User: The target is a DUF192 domain-containing protein from Hyphomicrobiales.

Target sequence: MIETVSGEARRFAMEYAITVGEREQGLMGRKLLGPDEGMIFDFGATQSAVMWMKNTILSLDMLFVNEKGEVVGVAERTQPYSEDIIPSPGPVRYVIEINGGRAQALGITPGSRVVQGLRPPS

Starting antibody Fv: VH: QVQLVESGGGVVQPGRSLRLSCAASGFTFSDYNMHWVRQAPGKGLEWVAVISYDGKKKYYTDSVKGRFTISRDNSKNTLYLQMNTLRAEDTAVYYCARDFQQVRPKYFRILPVWGKGTTVTVSS VL: DIQMTQSPSSLSASVGDRVTITCRASQSIGKYLNWYQQKPGKAPKLLIYAADSLESGVPSRFSGSGSGTDFTLTISSLQPEDFATYYCQQFKSKPATFGGGTKVEIK

A model of the two together, with the target as the first chain:
């Protein structure tokens, strides 16, 4: 669950990419992603990160999230299949990918917080 | 806490072999692609080789292909460079370096973590 | 192979000076370029990745710019600890290649 800067709660059903193999796969080849679905990439440690859209059919919004769960940057409506580099705006631990345009539609901006669900349920 | 320590350098004659090791600590070694980069005395940096996190993909600069072999043992957190048929132009400080984490299948050759280097001298 | 040409090869500057180092790729590399700092006897240190992204712990006086073939590293106000050799490095294609380096010396 993500809380916007204005305090609005936004709920998503998330897949998790925690292992190297899961992060390599990501959402490549995915043709459908529901408006309240997404994927959380966990790098296991805070670090500078780069993302891209290689082999990715969907347009995605990317939320860059630090160790504390704060959204520190948003890359909106990324170009399908693009090999352009999308760097994090500093050290992050997580990247959350959702459908392109959903961040803007839901008011998810830098300063928003992931209040629940950064780790998969055990 | 993240640390890379190279060893195995020394003085050898042309045509001989050396094996370099790089001991990794403070991070999950098996999550990262690893590199060797060298620097000849008074010269710039030259990328030498990369090995994928699982050891399955290896790439080399042209000047070392067929002579050098990069390998890793993830159970020992150790990277290796086997250098055969050494030439005078292989004389350099050899650094091991850790890449960024891989996302979607690409080699992001961005090197945030370096060892202190080990010196290889090839002279007759 | 993509060739990386740095200029100047060396420069002398005073503390407080604005310093600009350039790097040119032999073909377009987008923003697939890094900058490293190396002090004598030490390993290189990553400063800038992806042309203009500042690595963690690097002072804000360092900045990068450029895309395609022409790239610039800028030090806005040179400090005593900034005297070093600077290398650019492309990572668009194999093999990764470095520029020849720019040595920044105290005047």

Model: All structures here are computer models, and the effects on binding are predicted from them, not measured.

User: Numbering each chain sequentially, is VH p.Pro105Ser in CDR-H3 an improvement over the starting design?

Model: Yes, a predicted improvement, and it becomes the reference. Proline touches target Met28, whereas serine lies against target Trp52. VH Arg104 gains a backbone hydrogen bond to that tryptophan, while VH Lys106 loses contact with it. Removing proline's rigid ring may let the loop settle differently.

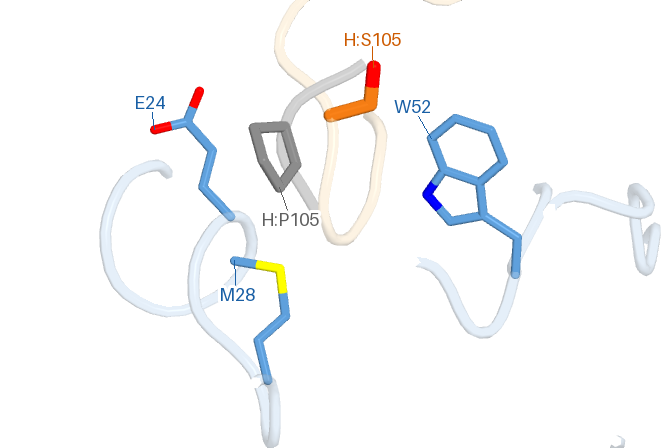
VH p.Pro105Ser near target Glu24, Met28 and Trp52, with the old side chain gray, the new orange and target residues blue. Dashes in these pictures mark polar contacts in a single prediction; some don't hold up in repeat predictions, and the text doesn't count them.

User: Verdict on VH p.Gln102Ser with VL p.Ser53Ala in CDR-L2?

Model: Beneficial in the model, so both join the reference. VH Gln102 grazes target Arg23, and serine grazes Arg23 and Glu24. VL position 53 meets target Pro87 either way. Other contacts disappear, including VH Gln101's hydrogen bond to the target Phe43 backbone, so the contacts leave this gain unexplained.

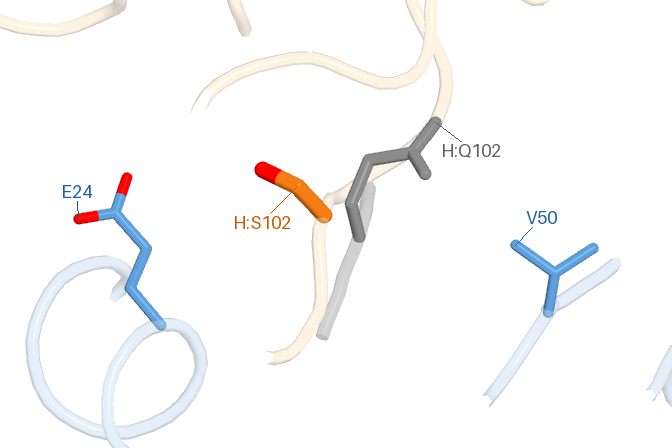
VH p.Gln102Ser beside target Glu24 and Val50.

User: If the reference acquires VH p.Val103Ala, which way would binding move?

Model: Downward, by prediction. Valine nestles among target Phe41, Phe43 and Met51. Alanine loses Phe43 and a backbone hydrogen bond to target Trp52, probably leaving a hydrophobic pocket underfilled.

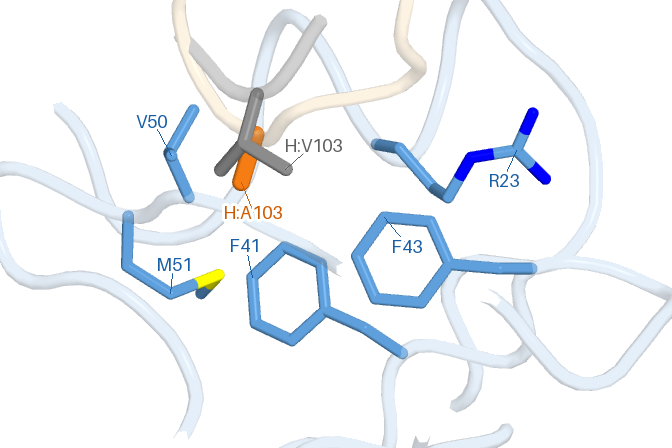
VH p.Val103Ala among target Phe41, Phe43 and Met51.

User: Does VH p.Val103Phe with VL p.Ser56Leu improve on the reference?

Model: No, it's a predicted step backward. Despite its size, phenylalanine also loses target Phe43, and VH Arg104 loses its backbone bond to target Arg23. VL Ser56 brushes target Ser48 and Pro91, while leucine rests on Pro91. The ring may fit the pocket poorly, but neither replacement is tested alone.

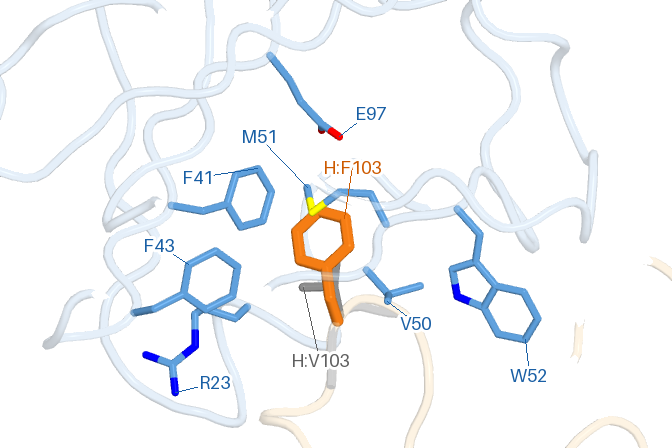
VH p.Val103Phe with target Arg23, Phe41, Phe43 and Met51.

User: Verdict on VH p.Tyr53His, p.Gln101Glu and p.Lys106Asn together?

Model: Detrimental, the model says. In CDR-H2, histidine keeps tyrosine's contact with target Val20 and adds a hydrogen bond to target Glu24. Glutamate turns glutamine's hydrogen bond with target Arg23 into a salt bridge. However, lysine's salt bridge to Glu24 goes, and asparagine finds no steady partner. That loss may outweigh the gains, though the effects can't be separated.

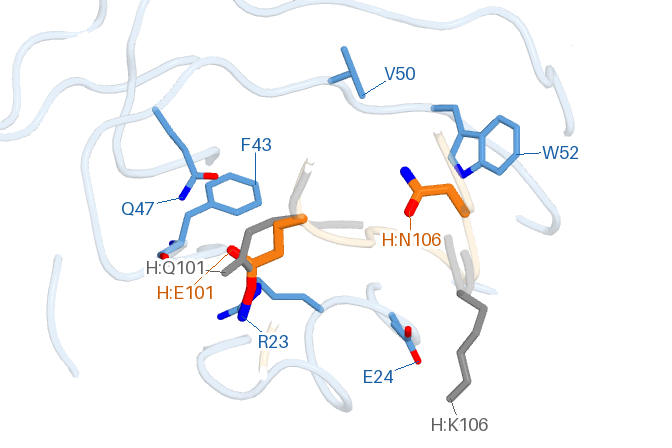
VH p.Gln101Glu and p.Lys106Asn near target Arg23, Glu24 and Phe43.

User: Suppose the reference takes VH p.Phe100Met. Where would binding go?

Model: Probably nowhere; the prediction stays flat, and the reference stands. Phenylalanine covers target Ser48, Ala49 and Val50. Methionine loses Ala49 but keeps the others, suggesting that a flexible nonpolar chain can stand in for the ring.

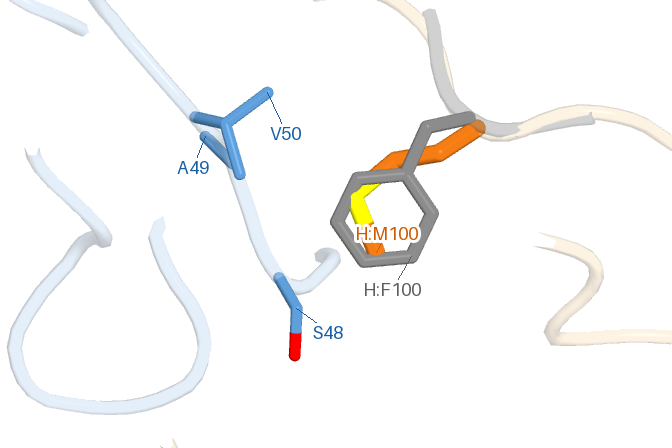
VH p.Phe100Met against target Ser48, Ala49 and Val50.

User: Is VH p.Phe100Tyr an improvement?

Model: No, the model has it a step backward. Tyrosine keeps target Ser48 and Val50 and loses Ala49, just as methionine does, so that loss alone can't explain it. Its hydroxyl may be awkward to accommodate without a hydrogen-bond partner.

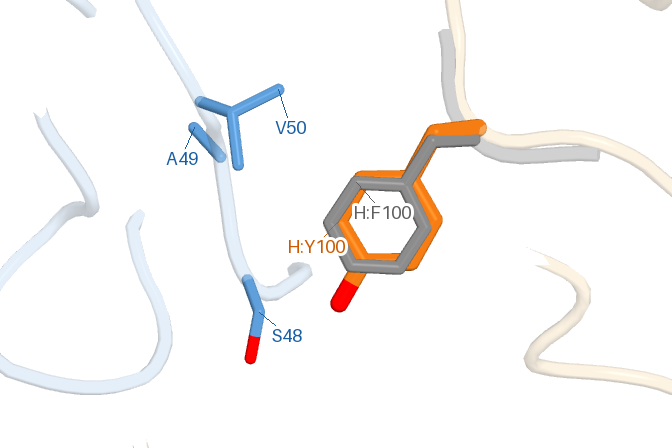
VH p.Phe100Tyr against target Ser48, Ala49 and Val50.

User: Verdict on VH p.Arg104Trp and p.Ser105Tyr with VL p.Ser56Trp?

Model: Strongly detrimental by prediction, with no reliable binding arrangement from which to read new contacts. In the reference, VH Arg104 forms a salt bridge with target Glu97, hydrogen-bonds to Thr56 and the Trp52 backbone, and touches Met28. Tryptophan cannot reproduce that charged network, a plausible cause, although swapping two small serines for bulky rings could also contribute.

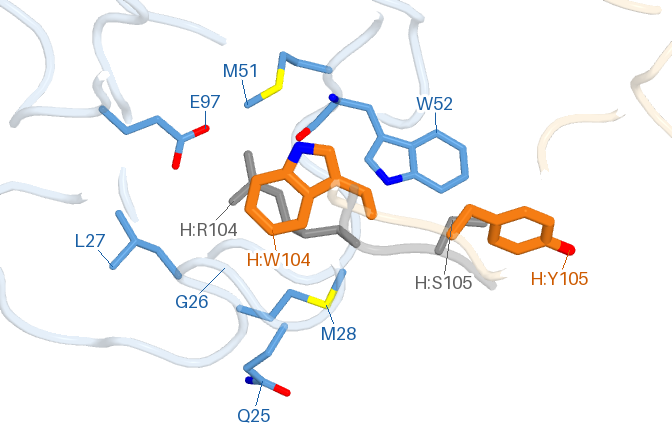
VH p.Arg104Trp and p.Ser105Tyr with target Met28, Trp52 and Glu97.

User: Which way would binding move with VH p.Gln101Tyr?

Model: Most likely downward, according to the model. Glutamine hydrogen-bonds to target Arg23 and touches Phe43. Tyrosine touches both, reaches target Gln47 and bonds to the Phe43 backbone, but gives up the Arg23 bond. The broader contact apparently doesn't pay for the change.

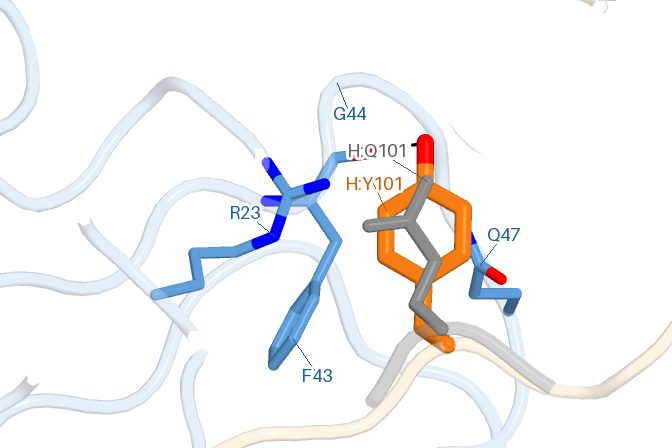
VH p.Gln101Tyr among target Arg23, Phe43 and Gln47.

User: Does VL p.Ser56Asn beat the reference?

Model: No, it's predicted to be on par, so serine stays. A glancing touch on target Ser48 and Pro91 becomes firmer contact with Pro91 alone. This CDR-L2 position seems peripheral.

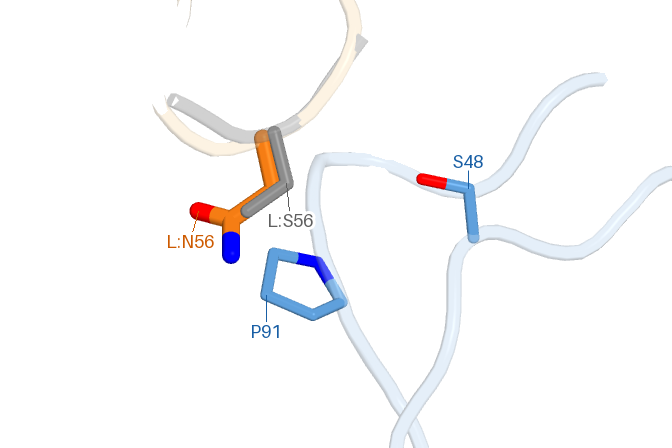
VL p.Ser56Asn near target Ser48 and Pro91.

User: Verdict on VH p.Asp99Gln and p.Phe100Met with VL p.Tyr32Phe?

Model: Predicted to be beneficial, and all three enter the reference. VH position 99 has no steady target contact before or after, and methionine now keeps target Ser48, Ala49 and Val50. In CDR-L1, phenylalanine retains target Trp52 and Ile85 but lacks tyrosine's hydrogen bond to the Glu83 backbone.

Backbone bonds also shift: VH Gln101 gains one to target Val50, while VH Val103 and Arg104 lose theirs to target Trp52 and Glu24, respectively. The loop may be reseating, but no single replacement can take the credit.

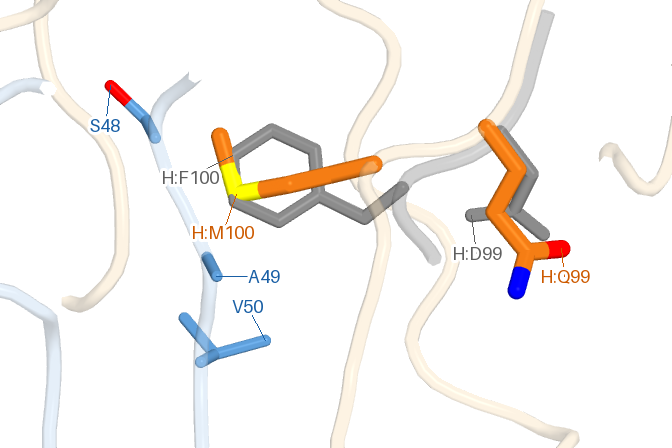
VH p.Asp99Gln and p.Phe100Met beside target Ser48, Ala49 and Val50.

User: If the reference acquires VH p.Val103Ile, where would binding go?

Model: Upward, the model predicts, making this the reference. Isoleucine keeps valine's contacts with target Phe41, Phe43 and Met51 and its backbone bond to Val50, and also reaches Val95. One extra carbon seems to fill the pocket more completely while preserving the branched shape.

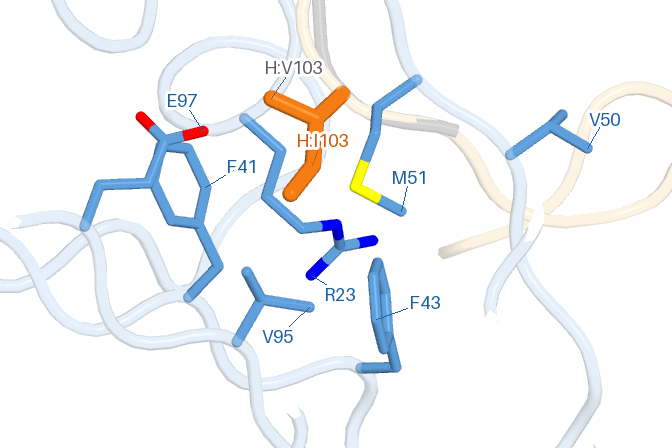
VH p.Val103Ile among target Phe41, Phe43, Met51 and Val95.

User: Is going back with VH p.Met100Phe an improvement?

Model: No, it's a large predicted step backward. Both residues cover target Ser48, Ala49 and Val50, so the contacts don't explain it. The two were on par in an earlier round, which suggests that the replacements adopted since make methionine's flexibility matter.

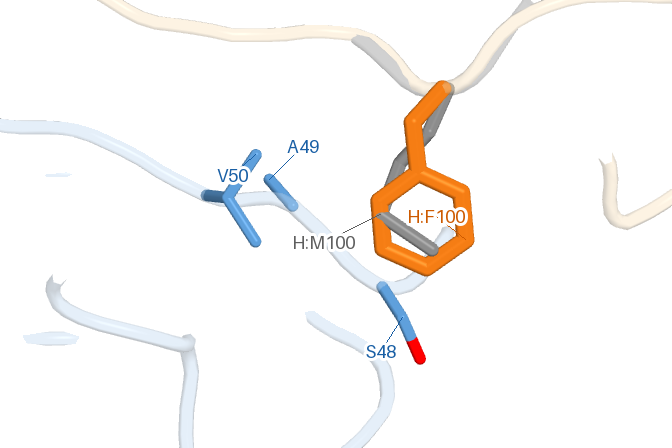
VH p.Met100Phe against target Ser48, Ala49 and Val50.

User: Verdict on VH p.Ile103Glu?

Model: Strongly detrimental in the model. Glutamate keeps target Phe41 and Met51, loses Phe43 and Val95, and sits close to target Glu97. Burying a charge in a hydrophobic pocket, beside a like charge, is probably costly on both counts.

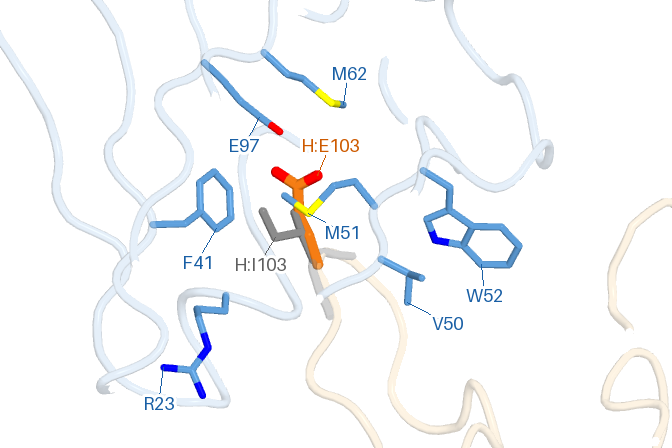
VH p.Ile103Glu near target Phe41, Met51 and Glu97.

User: Which design comes out best, and what does this target want?

Model: The best carries VH p.Asp99Gln, p.Phe100Met, p.Gln102Ser, p.Val103Ile and p.Pro105Ser, plus VL p.Tyr32Phe and p.Ser53Ala. It is predicted to bind far better than the starting design, with a confidently modelled interface.

Its sequence: VH: QVQLVESGGGVVQPGRSLRLSCAASGFTFSDYNMHWVRQAPGKGLEWVAVISYDGKKKYYTDSVKGRFTISRDNSKNTLYLQMNTLRAEDTAVYYCARQMQSIRSKYFRILPVWGKGTTVTVSS VL: DIQMTQSPSSLSASVGDRVTITCRASQSIGKFLNWYQQKPGKAPKLLIYAADALESGVPSRFSGSGSGTDFTLTISSLQPEDFATYYCQQFKSKPATFGGGTKVEIK

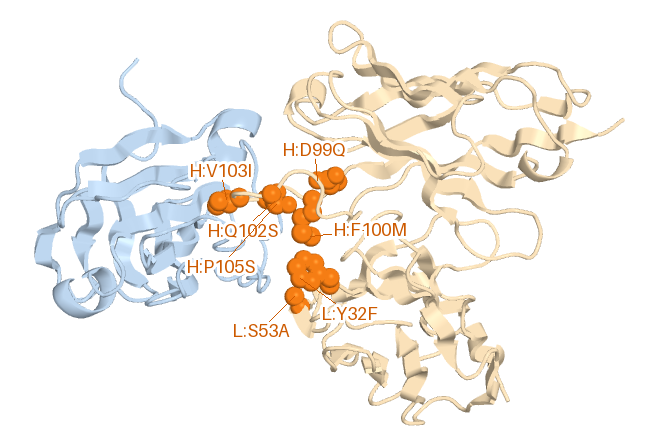
The final complex, with the target pale blue, the binder pale orange and side chains that differ from the start as orange spheres.

The predictions favor an interface carried by CDR-H3. VH position 103 wants a branched hydrophobic side chain, preferably isoleucine, for the pocket of target Phe41, Phe43, Met51 and Val95. VH Arg104 appears to anchor the loop at target Glu97, though it is never replaced alone. In this setting, the models prefer methionine at VH 100, glutamine over tyrosine at 101, and serine over proline at 105. VH Phe108 and VL Phe32 cover target Trp52 and Ile85, while VL Tyr49 covers target Ser48, Val50 and Pro87.

The predictions argue against shrinking or charging VH 103, placing tyrosine at VH 100, restoring phenylalanine there in the final design, or introducing bulky rings together at VH 104, VH 105 and VL 56.